# A nanobody against a Streptomyces molybdopterin synthase sulfur carrier subunit

The site posed a mixed chemical problem: hydrophobic side chains and prolines, which offer surface to bury, lay alongside arginines and acidic residues, which are costly to bury without polar partners. The target was the molybdopterin synthase sulfur carrier subunit of Streptomyces sp. I6, and the binder was a 126-residue nanobody. All structures and binding outcomes described here were computed, not measured.

Target sequence: MIMGTDVQVLYFGILREMYVQAREEHFSLASGATVADLVERIGERHPPFVPIRERIRIAVNEEFAASGHVLSTGDTVALIPRSPEDRTATAS

Starting nanobody: QVQLQESGGGLVQAGGSLRLSCAASERLDRIFTMGWFRQGPGKEREFAAAIFISDGSTYYADSVKGRFTISRDNDKNTVYLQMNSLKPDDTAVYYCAAVVLTDDGSSPYAEMRGYWGQGTQVTVSS

The predicted pose of the binder on its target:
Amino acid sequence: MIMGTDVQVLYFGILREMYVQAREEHFSLASGATVADLVERIGERHPPFVPIRERIRIAVNEEFAASGHVLSTGDTVALIPRSPEDRTATAS
Amino acid sequence: QVQLQESGGGLVQAGGSLRLSCAASERLDRIFTMGWFRQGPGKEREFAAAIFISDGSTYYADSVKGRFTISRDNDKNTVYLQMNSLKPDDTAVYYCAAVVLTDDGSSPYAEMRGYWGQGTQVTVSS
Repeated sequence: MIMGTDVQVLYFGILREMYVQAREEHFSLASGATVADLVERIGERHPPFVPIRERIRIAVNEEFAASGHVLSTGDTVALIPRSPEDRTATAS
Repeated sequence: QVQLQESGGGLVQAGGSLRLSCAASERLDRIFTMGWFRQGPGKEREFAAAIFISDGSTYYADSVKGRFTISRDNDKNTVYLQMNSLKPDDTAVYYCAAVVLTDDGSSPYAEMRGYWGQGTQVTVSS
């Protein structure tokens, strides 16, 4: 029997309002799955996510995580797009 | 600020075809993704089709794959949705959507802004 990894994904900003149109989703992944593997699964479920997948900040349990971060069951993964206010402040 | 103007909706018999247009107030090469969402009676708005402007890659919901084709005309700043083999279940308000991505080089992450059109009604009768 292969044990899996079950995570909750939270969507913010344009992802929540346009791409996914949901606040949260549940994903069951293979054991040892990484953030990169989760991102691939999100793109499969939500095709328009694919071209933006590398432009989104990802946090696991409220800490930013790299694509190679290994996920554990019960993890909360937040997908956080950069806000217009951040760009405006940077450009000025 | 991107403004989107849909046209081409209407009443069509099942099995028929219809082409929707979405004209953008911005040059398409300044837009990252354009696409179509739809909301049928009593249903939530759902993704139908999208095109990634820079390389022309297209993405479709399973429910429309093989029947709908998204395309673009950069000279007219317009994206099209060709809908063939229409079914009553395709009845919906169709919304054009655009995503603008701005990358100023200060961060690996890009700003994203989304814009919606007003919607155009497509009704497919039996």

Residues are numbered sequentially along each chain, without an antibody numbering scheme. In the starting model, the nanobody's framework covered target M18, Q21, P47 and P48, while CDR1 and CDR2 met the stretch around target P51. CDR3 reached from target I14 and Y19 to R55, R82 and R87. Each round made substitutions in the best design so far, the incumbent, and was compared with it.

## Round 1: Y59H

Binder Y59, in CDR2, packed against target P47, V50 and P51. Replacing it with histidine was predicted to impair binding. The variant could not be placed reliably on the target. A smaller, more polar ring may have been a poorer cover for this nonpolar patch.

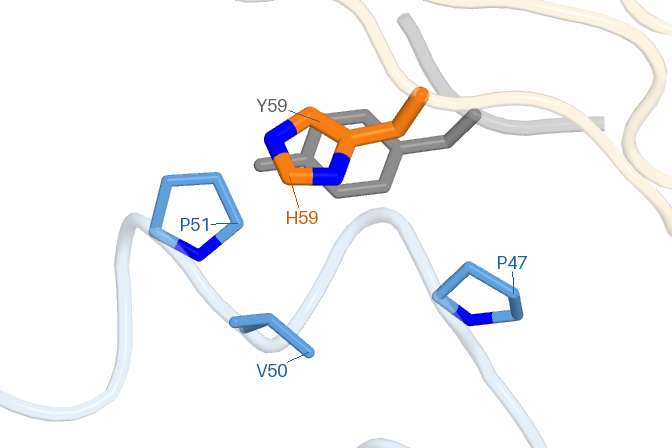
Y59H beside target P47, V50 and P51, with the old side chain gray, the new one orange and target residues blue. Dashes in these pictures mark polar contacts in a single prediction; the text follows the consensus of the predictions, so the two can differ.

## Round 2: R113M

Binder R113, in CDR3, rested on target P84 and lay near the like charge of target R87. With methionine there, the nanobody was less likely to bind, by the model. No dependable pose emerged. Removing a possible repulsion was evidently not enough, and the contacts did not explain the loss.

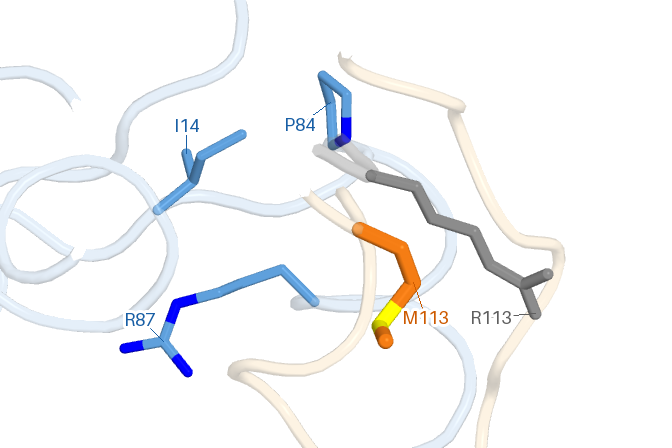
R113M with target I14, P84 and R87.

## Round 3: V99P

Proline replaced binder V99, a CDR3 residue that packed against target I14 and Y19. Predicted affinity decreased sharply, and the model settled on no clear complex. Proline removes a backbone NH and restricts the chain's angles, so it may have distorted the base of CDR3.

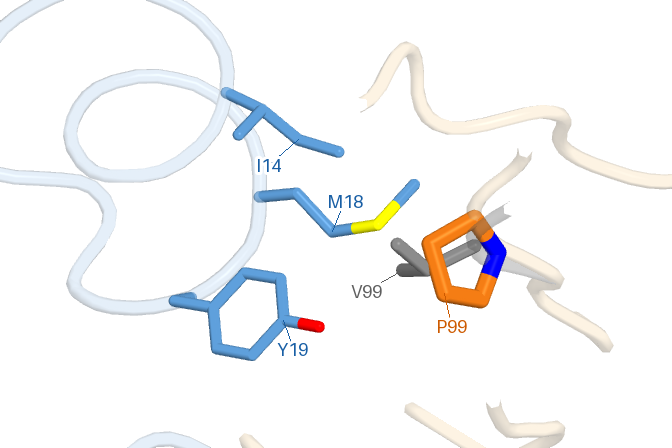
V99P overlaid on the incumbent's pose, with target I14, M18 and Y19.

## Round 4: Y59S+V99Y+E111L

Three binder residues changed together. Y59 had covered target P47, V50 and P51, and V99 had touched target I14 and Y19. E111, in CDR3, had packed on target S83 and P84 and formed a salt bridge with R87.

The combination was predicted to impair binding severely, and its placement was uncertain. Serine could have left the proline patch exposed and tyrosine could have crowded position 99, but this round did not separate the effects.

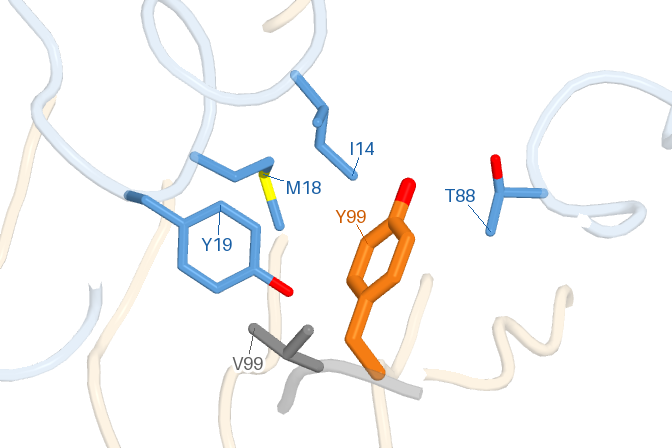
V99Y with target I14, M18, Y19 and T88.

## Round 5: L101F

Binder L101, in CDR3, only grazed target R55. Phenylalanine in its place decreased predicted affinity and left no trustworthy pose. An aromatic ring can stack on arginine, but this one may have been too bulky for the loop. So faint an original contact gave little evidence of the cause.

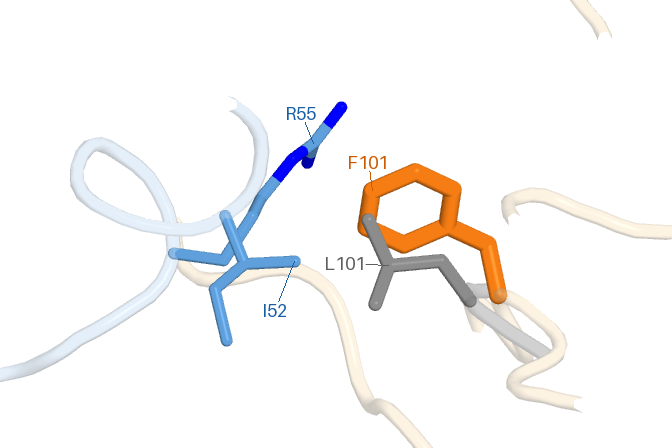
L101F with target I52 and R55.

## Round 6: Y109L

Binder Y109, in CDR3, lay against target R55, I56 and R57 and made a backbone hydrogen bond with R82. The leucine variant was less likely to bind, by the model, and lacked a well-defined position on the target. Tyrosine's broad ring and hydroxyl plausibly suited these arginine-rich surroundings better than a purely aliphatic side chain.

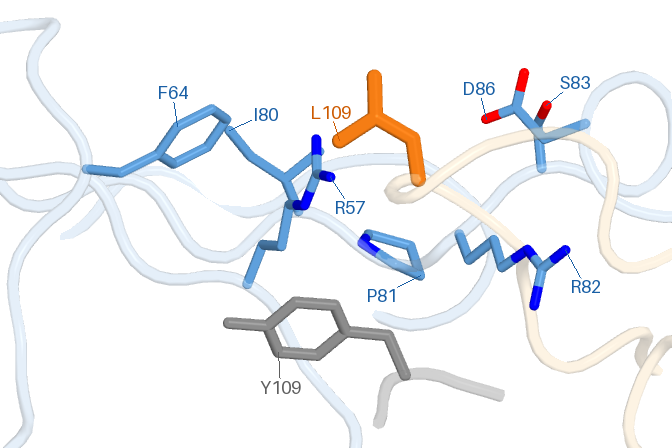
Y109L overlaid on the incumbent's pose, with target residues including R57, P81, R82, S83 and D86.

## Round 7: E111L

Leucine alone now replaced binder E111, removing the residue that packed on target S83 and P84 and paired with R87. Predicted affinity was essentially unchanged, so the starting design remained the incumbent.

L111 packed against target R82 and R87, and binder Y109 gained packing on R82. Contact with the arginines' hydrocarbon stems may have compensated for the salt bridge. The result also suggested that the loss in round 4 came mainly from the other two substitutions.

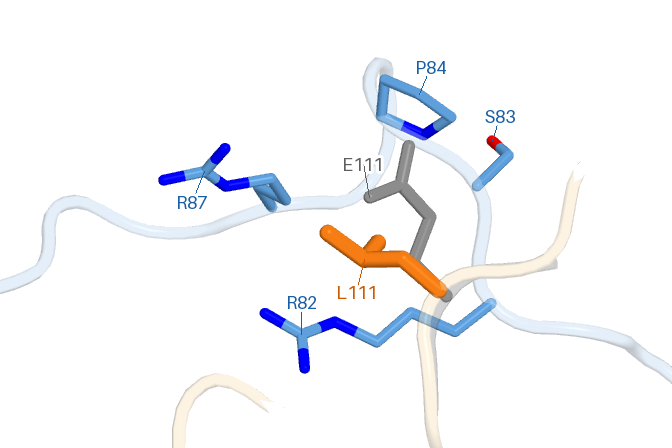
E111L with target R82, S83, P84 and R87.

## Round 8: E111A+R113Y+Y115W

In CDR3, E111 had contacted target S83, P84 and R87, R113 had rested on target P84, and Y115 had just brushed target M18. Changing all three was predicted to impair binding. Without a reliable complex, the effect of shortening one side chain could not be told apart from that of adding aromatic bulk at the other two positions.

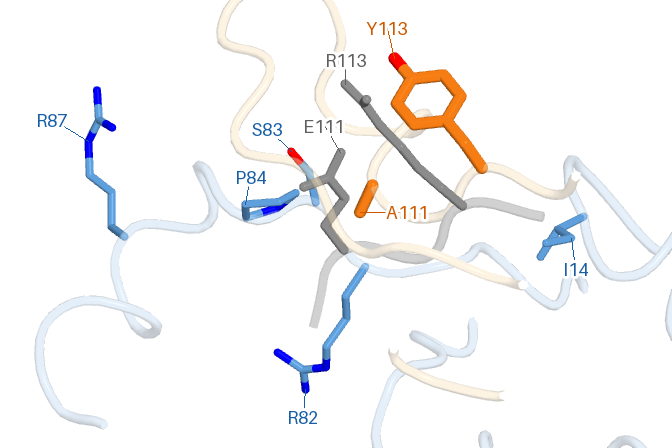
E111A and R113Y with target I14, R82, S83, P84 and R87.

## Round 9: V100T

Binder V100, in CDR3, had no persistent contact with the target. Threonine there was predicted to improve binding, and V100T became the incumbent.

T100 also stayed clear of the target, but binder S106 gained a hydrogen bond to target R82. Threonine keeps valine's branched shape while adding a hydroxyl, so the benefit was probably indirect, perhaps through the conformation of the loop.

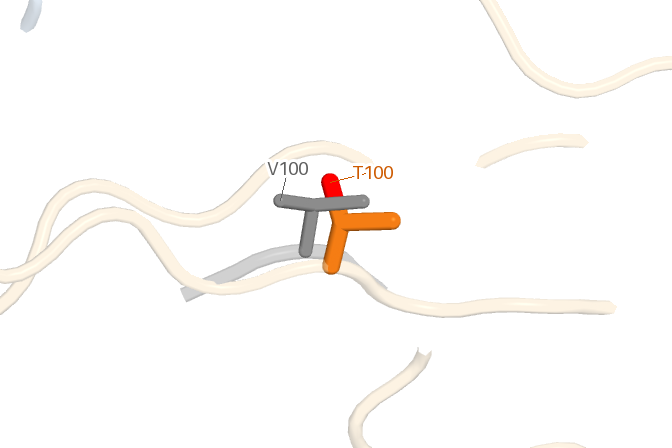
V100T, with no target residue near enough to be drawn.

## Round 10: T102S+D104N+A110L

Of these CDR3 residues, T102 made no lasting target contact, D104 formed a salt bridge with target R82 and packed on R87, and A110 lightly touched target R55 and R82. The triple variant was far less likely to bind, by the model.

Neither S102 nor N104 held a target contact, and L110 only skimmed target R82. Binder F52 gained packing on target I52, and binder M112 on target R55. However, binder F32 lost target P51, and binder Y59 lost target P47 and V50. Both the missing charge pair and the poorer coverage of the proline patch could have mattered, and no single substitution could be blamed.

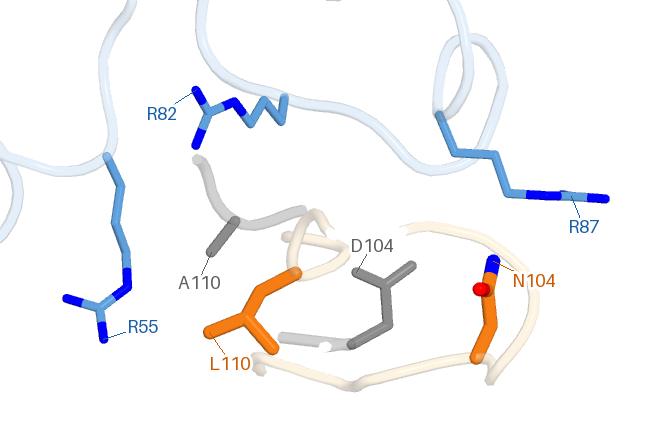
D104N and A110L with target R55, R82 and R87.

## Round 11: M112H

Binder M112, in CDR3, nestled among target I14, I52, I56 and P81. Histidine caused a large decrease in predicted affinity, with no convincing pose. Flexible, nonpolar methionine probably fitted this hollow in a way that a rigid ring needing hydrogen-bond partners could not.

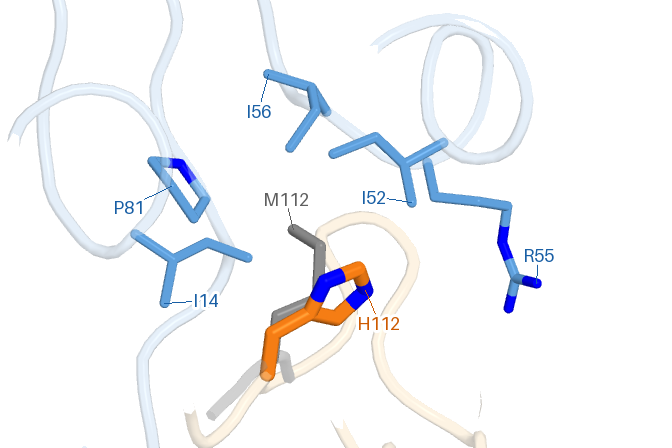
M112H overlaid on the incumbent's pose, with target I14, I52, R55, I56 and P81.

## Round 12: V99Y+P108D+E111V

Binder V99 had packed on target I14 and Y19, binder P108 had made a backbone hydrogen bond with target R55, and binder E111 had contacted target P84 and R87. Together, these CDR3 substitutions were predicted to impair binding greatly. The model found no secure placement. V99Y had now appeared in two heavy losses, consistent with limited room there, although it was never tested alone.

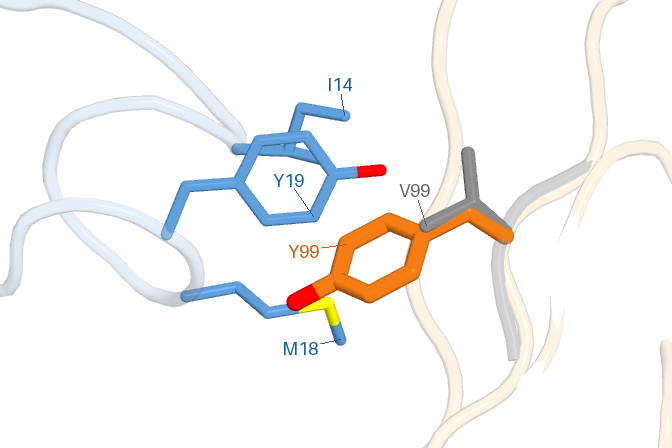
V99Y overlaid on the incumbent's pose, with target I14, M18 and Y19.

## Round 13: E111D

Aspartate kept the charge of binder E111, which packed on target P84 and paired with R87, but shortened it by one carbon. Predicted affinity decreased steeply.

The nanobody adopted a different pose, in which D111 had no stable target contact. Since uncharged leucine had been tolerated, nonpolar reach may have mattered more here than negative charge.

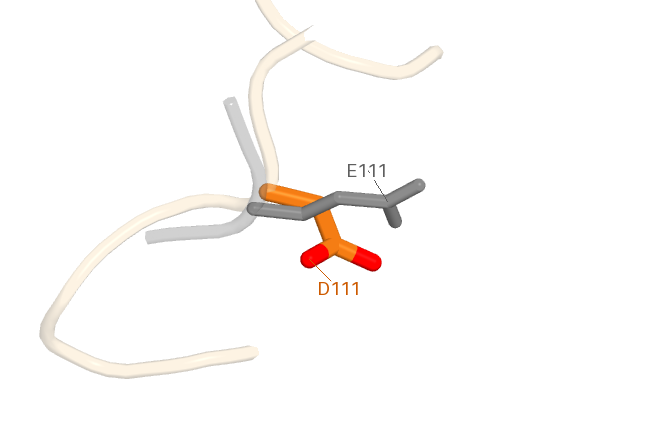
E111D, with the incumbent overlaid on the variant's pose and no target residue near enough to be drawn.

## Round 14: F32L

Binder F32, in CDR1, packed against target P51 and I52. With leucine, the nanobody was more likely to bind, by the model, and F32L joined V100T in the incumbent.

The pose shifted, L32 packed on target I52 and R55, and binder T33 gained a hydrogen bond to target Y19. The salt bridges from binder D103 to target R55 and from binder D104 to target R82 disappeared, as did the bond from binder S106 to R82. The smaller side chain may have allowed a seating that outweighed these exposed polar contacts.

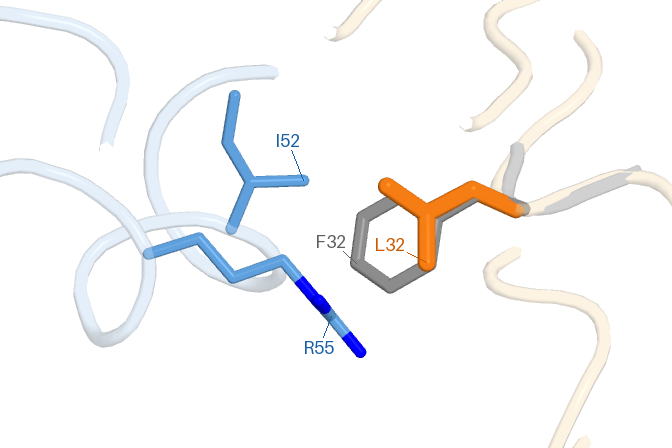
F32L beside target I52 and R55, with the previous incumbent overlaid on the variant's pose.

## Round 15: A110Q

Binder A110 now made only glancing contact with target R82, S83 and D86. Glutamine left the nanobody about as likely to bind, by the model, and was not kept. Q110 made a backbone-to-backbone hydrogen bond with target S83 and packed on target E85. These additions may have been worth little at a solvent-exposed edge.

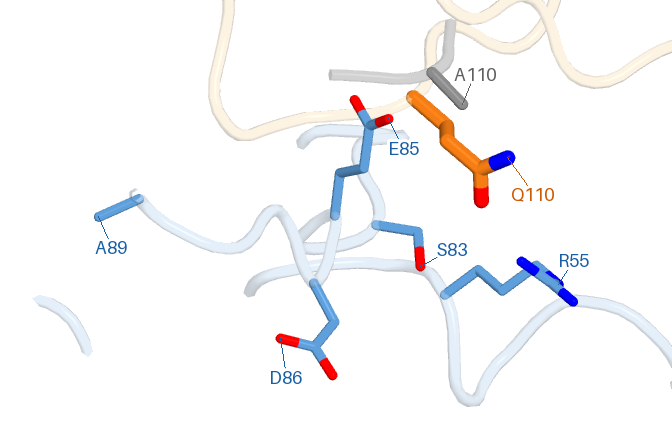
A110Q with target R55, S83, E85, D86 and A89.

## Round 16: Y59M

In the shifted pose, binder Y59 lay on target V50 and P51. Methionine was predicted to impair binding substantially.

M59 still touched both residues and also reached target P47, but binder T33 lost its hydrogen bond to target Y19. Touching the patch was apparently insufficient. Taken with the histidine result, this suggested that tyrosine's large, flat ring helped to set the nanobody's position.

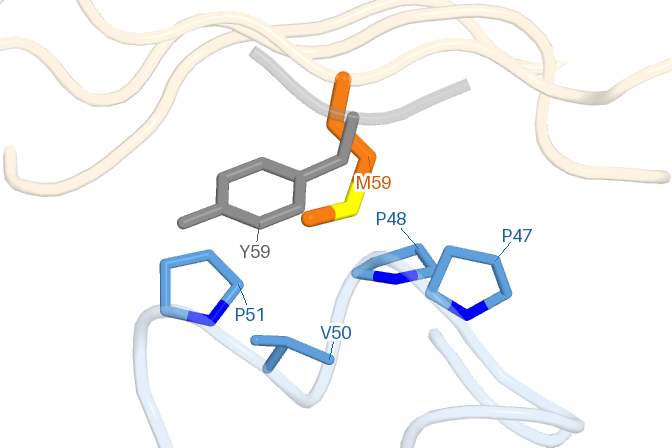
Y59M with target P47, P48, V50 and P51.

## Round 17: T33G

Binder T33, in CDR1, was hydrogen-bonded to target Y19. Replacing it with glycine made the nanobody much less likely to bind, by the model, and no clear pose remained. Glycine removed the hydroxyl and probably loosened the backbone, and either effect could have contributed.

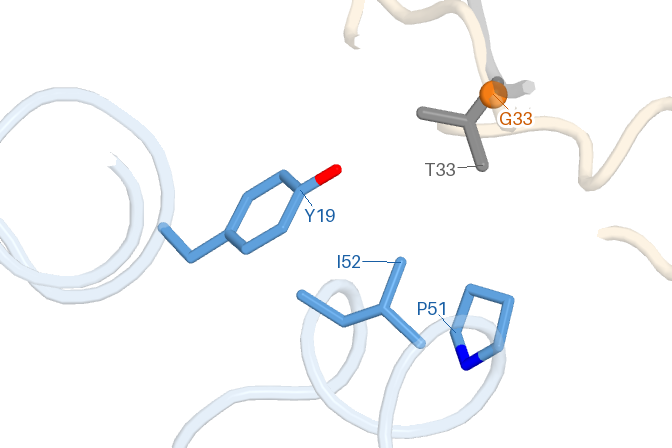
T33G with target Y19, P51 and I52.

## Round 18: G105P+S107D+A110S

In CDR3, G105 had no consistent target contact, S107 grazed target T90, and A110 brushed target R82, S83 and D86. With all three substituted, predicted affinity increased, and the variant became the incumbent.

P105 and D107 each made a backbone hydrogen bond with target R55, and D107 added a salt bridge to target R87. S110 touched target R55 and R82 only lightly. Proline may have stiffened the loop while aspartate complemented the basic surface, but the gain could be assigned only to the set.

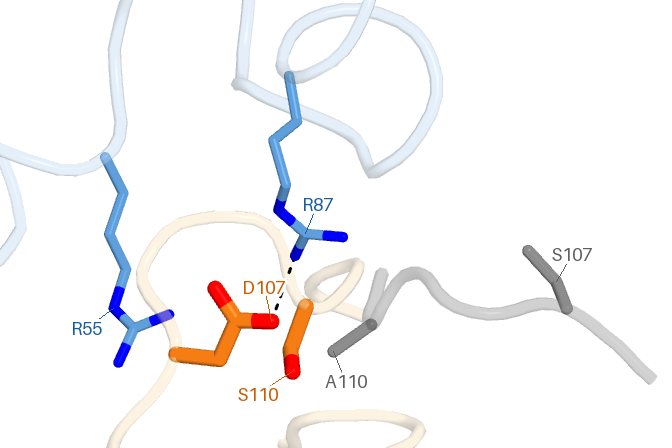
S107D and A110S beside target R55 and R87, with the previous incumbent overlaid on the variant's pose.

## The resulting design

The best design was F32L+V100T+G105P+S107D+A110S. It was far more likely to bind than the starting nanobody, by the model, and its interface was predicted with confidence.

Final nanobody: QVQLQESGGGLVQAGGSLRLSCAASERLDRILTMGWFRQGPGKEREFAAAIFISDGSTYYADSVKGRFTISRDNDKNTVYLQMNSLKPDDTAVYYCAAVTLTDDPSDPYSEMRGYWGQGTQVTVSS

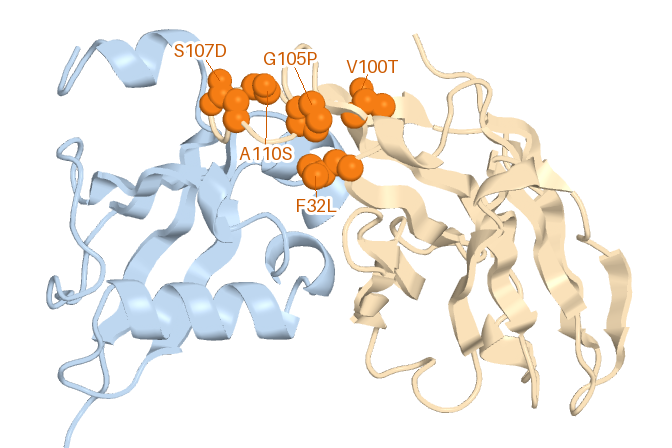
The final complex, with the target pale blue, the binder pale orange and the side chains that differ from the start as orange spheres.

## What the predictions favored at this site

The predictions favored closely fitted nonpolar side chains over the hydrophobic surface. Binder V99 covered target I14 and Y19, and binder M112 met target I14, I52 and R55. Binder F37, A97 and W116 surrounded target M18, while binder R45 hydrogen-bonded to target Q21. The target's P47, P48, V50 and P51 patch lay under the aromatic rings of binder F47, F52 and Y59. Of these binder positions, only 59, 99 and 112 were varied, and each did best with its original residue.

In CDR1, the model preferred leucine to phenylalanine at 32, although L32 was not among the final contacts, and favored threonine at 33 opposite target Y19. Facing the target's arginines, it favored leucine at 101, tyrosine at 109, and a CDR3 with T100 and the combined P105, D107 and S110, offering hydrogen bonds to target R55 and an acid to target R87.

The predictions argued against histidine or methionine at binder position 59, proline and possibly bulky rings at 99, histidine at 112, glycine at 33, aspartate at 111 and methionine at 113. They also gave little reason to pursue salt bridges for their own sake, since one was replaced at no predicted cost and two vanished in a round that improved predicted binding.